An exposed phenylalanine on a helix of an archaeal TATA-box-binding protein marks the site addressed here by an antibody Fv. Around it lie a strand bearing leucines and loops rich in proline.

Target sequence: MVKMIRVNVSITNVSAERFWDARKPIPPIKINTNLNLVAVEKKKEDFLEVPFVLTVNYNPSIAQISMKGRAFVTGNKDEVGKIHKDYKEKKPPPPVIVQSISNVVFVESVLISRTLNIPPPIPLPTIPAKKPSEERPSKLDYTA

Starting Fv: VH: EVTLKESGPALVKPTQTLTLTCTFSGFSLSDLFMGLGWIRQPPGKALEWLANIYLLDLKLYNPSLKNRLTISKDTSKNQVVLTMTNMDPVDTATYYCARSLGEKGLVWGQGTMVTVSS VL: DIQMTQSPSSLSASVGDRVTITCLASEDVSLYLAWYQQKPGKAPKLLIYAASNLQSGVPSRFSGSGSGTDYTLTISSLQPEDFATYYCQQQFWFPLTFGGGTKVEIK

Backbone model:
Amino acid sequence: MVKMIRVNVSITNVSAERFWDARKPIPPIKINTNLNLVAVEKKKEDFLEVPFVLTVNYNPSIAQISMKGRAFVTGNKDEVGKIHKDYKEKKPPPPVIVQSISNVVFVESVLISRTLNIPPPIPLPTIPAKKPSEERPSKLDYTA
Amino acid sequence: EVTLKESGPALVKPTQTLTLTCTFSGFSLSDLFMGLGWIRQPPGKALEWLANIYLLDLKLYNPSLKNRLTISKDTSKNQVVLTMTNMDPVDTATYYCARSLGEKGLVWGQGTMVTVSS
Amino acid sequence: DIQMTQSPSSLSASVGDRVTITCLASEDVSLYLAWYQQKPGKAPKLLIYAASNLQSGVPSRFSGSGSGTDYTLTISSLQPEDFATYYCQQQFWFPLTFGGGTKVEIK
Repeated sequence: MVKMIRVNVSITNVSAERFWDARKPIPPIKINTNLNLVAVEKKKEDFLEVPFVLTVNYNPSIAQISMKGRAFVTGNKDEVGKIHKDYKEKKPPPPVIVQSISNVVFVESVLISRTLNIPPPIPLPTIPAKKPSEERPSKLDYTA
Repeated sequence: EVTLKESGPALVKPTQTLTLTCTFSGFSLSDLFMGLGWIRQPPGKALEWLANIYLLDLKLYNPSLKNRLTISKDTSKNQVVLTMTNMDPVDTATYYCARSLGEKGLVWGQGTMVTVSS
Repeated sequence: DIQMTQSPSSLSASVGDRVTITCLASEDVSLYLAWYQQKPGKAPKLLIYAASNLQSGVPSRFSGSGSGTDYTLTISSLQPEDFATYYCQQQFWFPLTFGGGTKVEIK
């Protein structure tokens, strides 16, 4: 049987506010995100809970998003034991746990940002069709 | 299909602080959960992981170097920046930016050679 | 920290040979193991991820196997372009760690 850590993420609290006038264009903004894994709580030999808090600030004074939740982690007892021991030693958990939490809170933050009509809290994907500004030849006699 | 490009000085004097910048582009929605990080390789030696940063600002550092490393991001410029303090000739290496995504392996930049000498 | 022990550290082989490289992790890495190829002056190139998945564009003569602590990269019929240094890497436990490398040379 393949051994797999199973991570289920539950968001328990969402708080969000837009401070900027919805009728005005949003000025240039700086988005600061902080995902904090508050604890690693061993509940059973094969089971952990990881409470977390995500905070997203849209500066200057544009908006704020806050989410709280828990990741429920099931694995074999050697894995669970080591994850908990690493936490006690101030070491981070395996990347798969971080990634699972990040995926859920990212999706929810995008939905909230659309509800507030503000940009999502991550860089936008690159669209590969922008040629005129990058392919400017040495000839200076034509216009864009 | 993330593209990664490292930039920074080729020469650093001992005790100085190294600042390296990784510019990323060409990522898709599947890459939005990626970690971006730094790995180094001294000439003729093995690879050593230094630090990762995730787009939601979780930061991970190699414990053997954590007092010397700072990683940050500037999402408006699609950049990740590594700062390494108190450089020494033993830190002479090629420094790579790399993308990490779940269980998939790393996608590497071309690397930038940093020589530390007086 | 999870130590990754590659063997051999180097080997000499001829075109057409079957080459096997092993990687031993000090603890179970749950199949979160990748293999890279590196040629002199170049960045490492991903060959295998998640222990056995062939990366797109990598020739089928490369294969990965193993589980738990024991992993293997196999090149079924060595080609001239395969002379390089090979690294394993675990990405399950913090900190991320690499094997010491295996240099494959022409004999």

Residues are numbered sequentially along each chain, not by an antibody numbering scheme. Every structure, and every gain, loss or unchanged result, is a computational estimate rather than a measurement.

In the starting model, that phenylalanine, target F106, meets heavy-chain L32, F33 and L56. The light chain covers the target's P92 and P94 and the helix carrying E79, K82 and I83. Each mutant is built on and compared with the reference, meaning the best design so far.

Light-chain F94S replaces a CDR-L3 phenylalanine that rests against target P92. Predicted affinity rises, and the mutant becomes the reference. The serine still touches P92 and adds a hydrogen bond to the backbone of target P93, while heavy-chain L60 reaches target P95 and light-chain L31 reaches target V2. A run of prolines offers carbonyl oxygens but no amide hydrogens, so a small hydroxyl donor is plausibly one way to engage it.

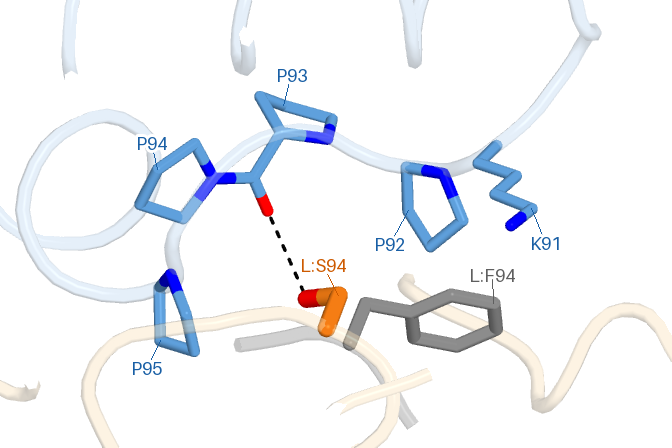
Light-chain F94S beside target K91 to P95, with the old side chain in gray, the new one in orange and target residues in blue. Throughout, dashed lines are the polar contacts of just the one model drawn; the text counts only contacts that most of the models share.

Heavy-chain G102L adds a side chain to a CDR-H3 glycine that only grazes target Q99. The mutant underperforms in silico and is set aside. The leucine lies against target V96 and Q99, and CDR-H1 gains contacts with target N103, but heavy-chain F27 and L29 lose target P125, and heavy-chain F33 loses target V107. The added bulk seems to win local contact at the expense of a neighboring loop.

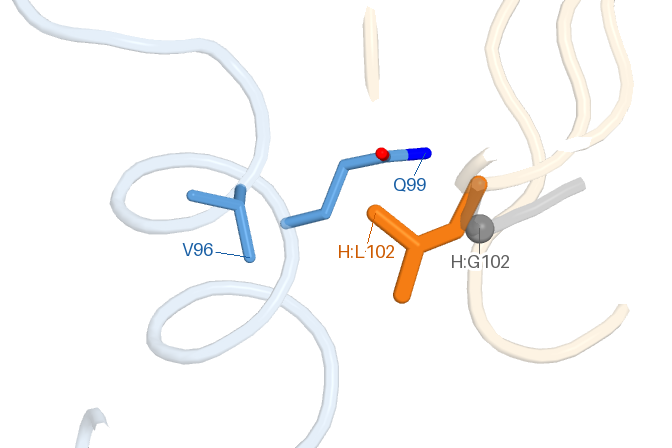
Heavy-chain G102L with target V96 and Q99.

Heavy-chain L56Q/L58M alters CDR-H2. Heavy-chain L56 nestles among target T33, L35, L54, V105, F106, P121 and I122, and its backbone hydrogen-bonds to that of L35; heavy-chain L58 touches target L35, L37 and V98. The pair is predicted to destabilize the complex severely, so the reference stands. The methionine keeps its predecessor's partners, whereas the glutamine retains only V105 and F106 and loses the backbone bond. A polar amide in a hydrophobic pocket is the likelier cause, although the mutations are not tested separately.

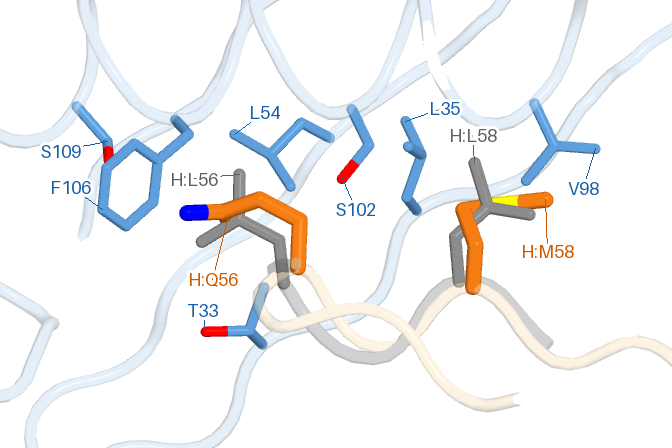
Heavy-chain L56Q/L58M among target T33, L35, L54, V98 and F106.

Light-chain W93E puts an acid in place of a CDR-L3 tryptophan that lies across target E79, K82, I83 and P94. Predicted affinity falls sharply, and the tryptophan stays. The mutant cannot be placed reliably on the target, so its contacts are unknown. Glutamate could in principle pair with K82, but it lacks the broad indole surface and would bring a like charge near E79.

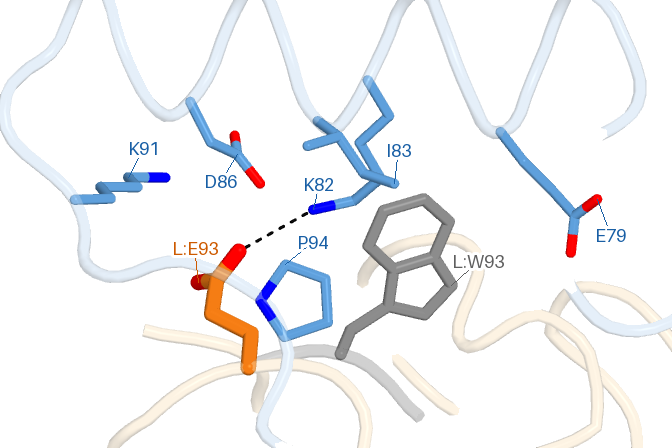
Light-chain W93E with target E79, K82, I83 and P94.

Heavy-chain L55F/L56F enlarges adjacent CDR-H2 leucines, of which L55 touches target S102, F106 and I122, and L56 fills the pocket between target L35 and F106. This is expected to be a much weaker binder and is not carried forward. No dependable binding geometry emerges. The rings may be too large or rigid for spaces that accommodate leucine, though either mutation could be responsible.

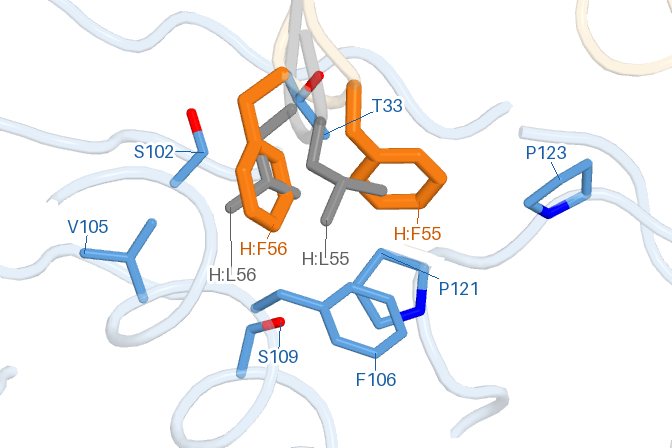
Heavy-chain L55F/L56F near target T33, S102, V105, F106 and P121.

Heavy-chain D57N neutralizes a CDR-H2 aspartate that hydrogen-bonds to target T33 and touches target A144. The mutation is predicted to stabilize the complex and joins light-chain F94S in the reference. The asparagine keeps the bond to T33 and also bonds to that residue's backbone; the A144 contact disappears, as does that between light-chain L31 and target V2. An amide can donate hydrogen bonds as well as accept them, which probably suits this strand while preserving the reach of aspartate.

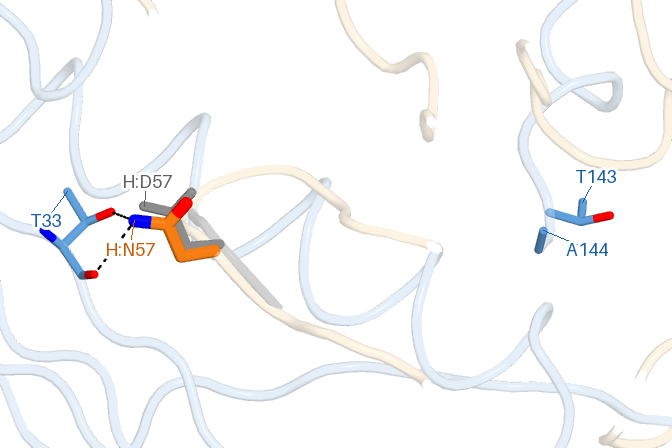
Heavy-chain D57N with target T33, T143 and A144.

Heavy-chain N57Q/light-chain N53W lengthens the amide bonded to target T33 and places tryptophan at a CDR-L2 position with no lasting target contact. The combination is predicted to be highly damaging and is dropped. The glutamine touches target A144 instead of bonding to T33, and heavy-chain L56 loses its backbone bond to target L35. The tryptophan finds no steady partner. This suggests that the extra methylene upsets the bonding along the strand, but an indirect cost from the tryptophan cannot be excluded.

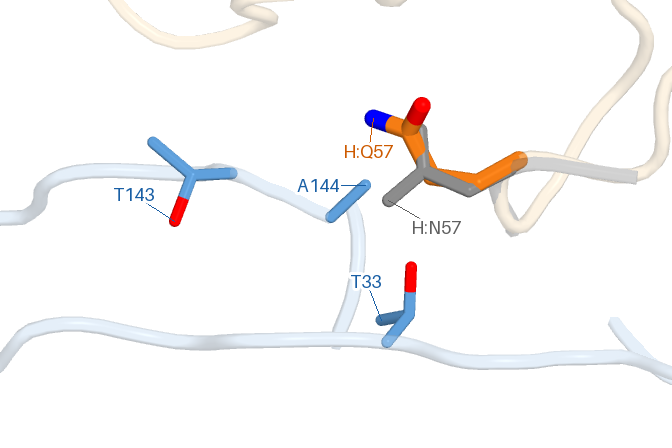
Heavy-chain N57Q with target T33, T143 and A144.

Heavy-chain L56I/light-chain Y32D exchanges the pocket leucine beside target L35 and F106 for its isomer, and replaces a CDR-L1 tyrosine that brushes target K3 and V96. In silico, the mutant underperforms by a wide margin, leaving the reference unchanged. Its position on the target is too uncertain to describe. Isoleucine branches next to the backbone and might fit the pocket poorly, but the new light-chain charge may also contribute.

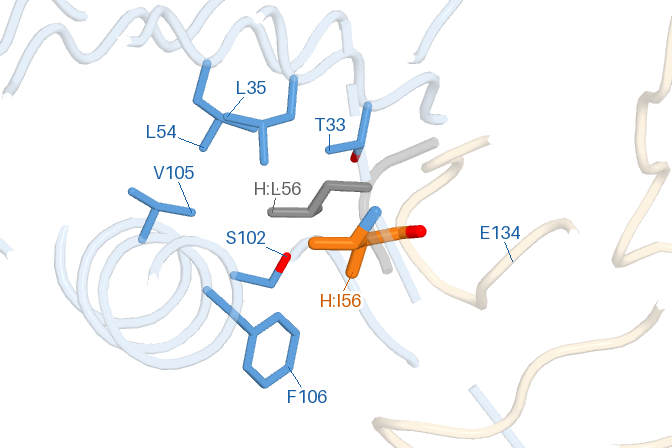
Heavy-chain L56I among target T33, L35, L54, V105 and F106.

Light-chain Y32S/W93F shrinks both the tyrosine near target K3 and V96 and the tryptophan spanning target E79, K82, I83 and P94. Predicted affinity falls steeply, and neither mutation is kept. The serine just reaches target M4, and the phenylalanine holds only K82. Heavy-chain L58 gains target L37, while heavy-chain L60 moves from target P95 to P92. Together with W93E, this points to a need for the full indole, although loss of the tyrosine may matter too.

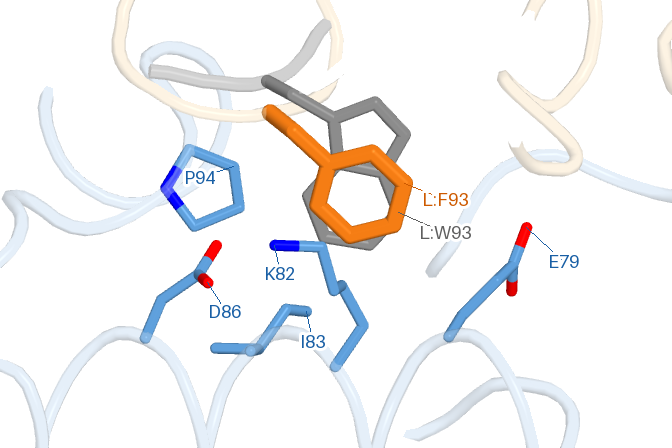
Light-chain W93F with target E79, K82, I83 and P94.

Heavy-chain L60V/light-chain S94F shortens a CDR-H2 leucine touching target P95 and V98, and restores phenylalanine where serine touches target P92 and bonds to the P93 backbone. The mutant outperforms the reference in silico and replaces it. The valine contacts P92 and V98, and the phenylalanine now spreads over target P92, P94 and P95. Heavy-chain L55 gains a backbone hydrogen bond to target S102, while heavy-chain P63 loses P92. Since serine is favored while heavy-chain L60 is present, the smaller valine may give the ring room to settle on the prolines. Neighboring positions are therefore best judged together, even across chains.

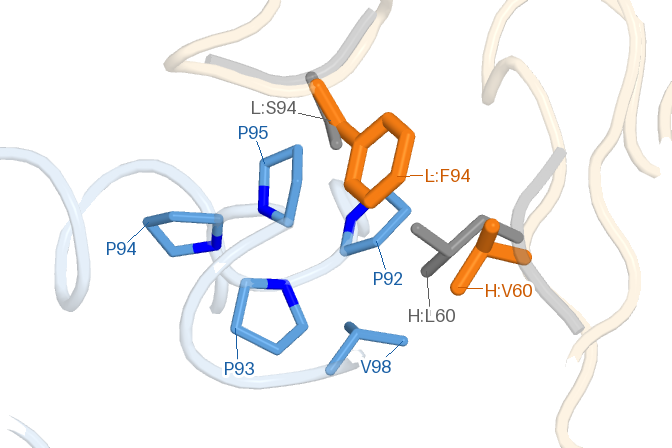
Heavy-chain L60V/light-chain S94F beside target P92 to P95 and V98.

Heavy-chain L101S replaces a CDR-H3 leucine that has no persistent contact with the target. The mutation is predicted to be tolerated, without clear benefit, so the reference keeps leucine. The serine lightly touches target Q99, and heavy-chain L58 gains target S102. This CDR-H3 side chain probably contributes little to the interface in either form.

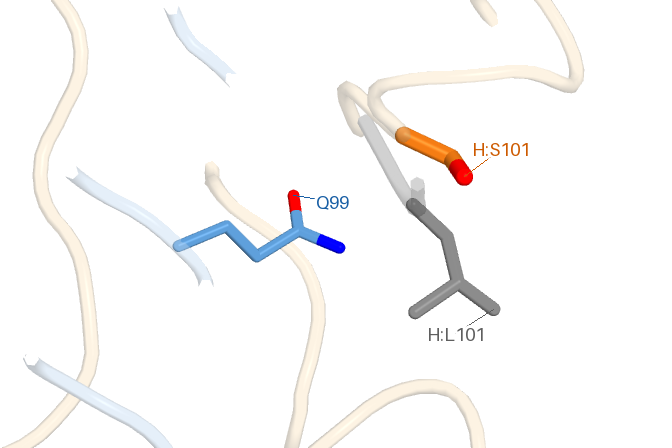
Heavy-chain L101S with target Q99.

Light-chain E27W removes a CDR-L1 glutamate that lies against target K82 and forms a salt bridge with it. Predicted affinity is essentially unchanged, and the mutation is not adopted. The tryptophan rests on target D78 and K82. Exposed salt bridges are often worth little in water, so the new surface contact may roughly repay the loss.

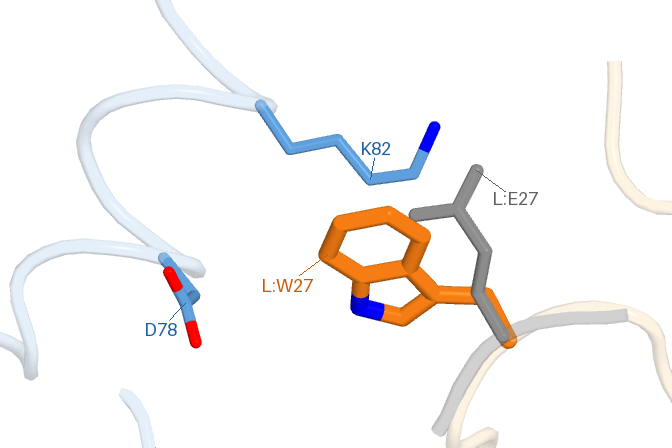
Light-chain E27W with target D78 and K82.

Heavy-chain F33Q changes a CDR-H1 phenylalanine that touches target N103, F106 and V107 and bonds through its backbone to target Q99. The mutant is expected to bind about as well as the reference, which is retained. Of those partners the glutamine keeps only N103, while light-chain F94 gains target V98. The contacts do not readily explain why so much can be lost at so little cost.

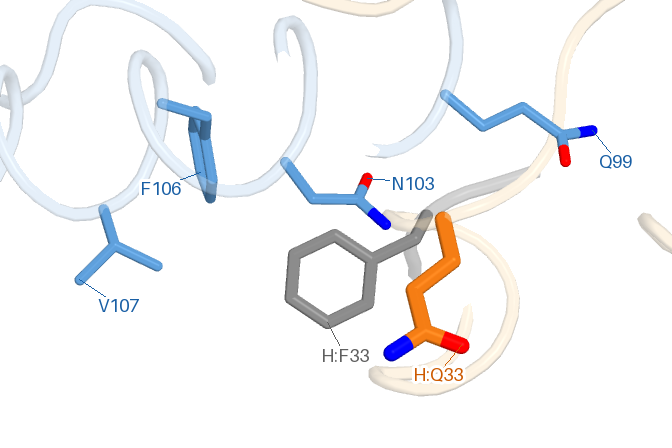
Heavy-chain F33Q with target Q99, N103, F106 and V107.

Light-chain F94L substitutes an aliphatic side chain for the ring covering target P92, P94 and P95. It is predicted to destabilize the complex greatly and is discarded. The leucine keeps P92 and P95, but the Fv shifts on the target. Heavy-chain L55 loses its bond to target S102, and heavy-chain L56 loses both target L54 and the backbone bond to target L35. New contacts form, from heavy-chain L56 to target S102, heavy-chain E103 to target M4 and light-chain D28 to target N76, but apparently do not compensate. Leucine offers neither the flat face of phenylalanine nor the hydroxyl of serine, which may be why the arrangement slips.

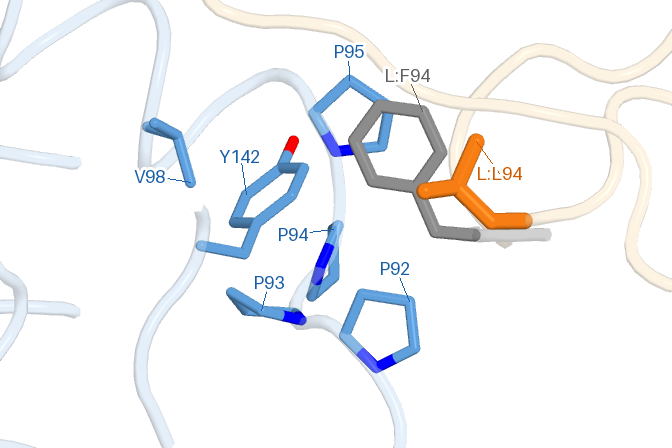
Light-chain F94L beside target P92 to P95, V98 and Y142.

The best design overall carries heavy-chain D57N/L60V, with light-chain position 94 back at its starting phenylalanine. It is expected to be a much stronger binder than the starting Fv, and its interface is modelled with confidence.

Final Fv: VH: EVTLKESGPALVKPTQTLTLTCTFSGFSLSDLFMGLGWIRQPPGKALEWLANIYLLNLKVYNPSLKNRLTISKDTSKNQVVLTMTNMDPVDTATYYCARSLGEKGLVWGQGTMVTVSS VL: DIQMTQSPSSLSASVGDRVTITCLASEDVSLYLAWYQQKPGKAPKLLIYAASNLQSGVPSRFSGSGSGTDYTLTISSLQPEDFATYYCQQQFWFPLTFGGGTKVEIK

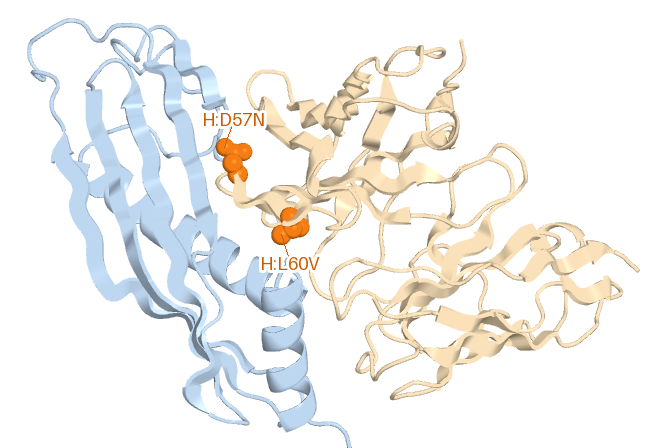
The whole final complex, with the target in pale blue, the Fv in pale orange and the side chains of heavy-chain D57N/L60V as orange spheres.

Against this target, the predictions favor a binder anchored by CDR-H2 and CDR-L3. On the heavy chain, they favor leucine at 56 in the pocket between target L35 and F106, flanked by leucines at 55 and 58, and a short neutral amide at 57 to bond with target T33. On the light chain, they favor tryptophan at 93 against target K82, I83 and P94, and phenylalanine at 94 on the proline loop, paired with valine at heavy-chain 60. With leucine at that heavy-chain position, serine does better at light-chain 94.

Heavy-chain 33 and 101 and light-chain 27 accept the substitutions tried. The predictions argue against leucine at heavy-chain 102 or light-chain 94 and an acid at light-chain 93. On the evidence of paired mutations only, they also disfavor a smaller ring at light-chain 93, a longer amide at heavy-chain 57, and polar, aromatic or beta-branched side chains at heavy-chain 56.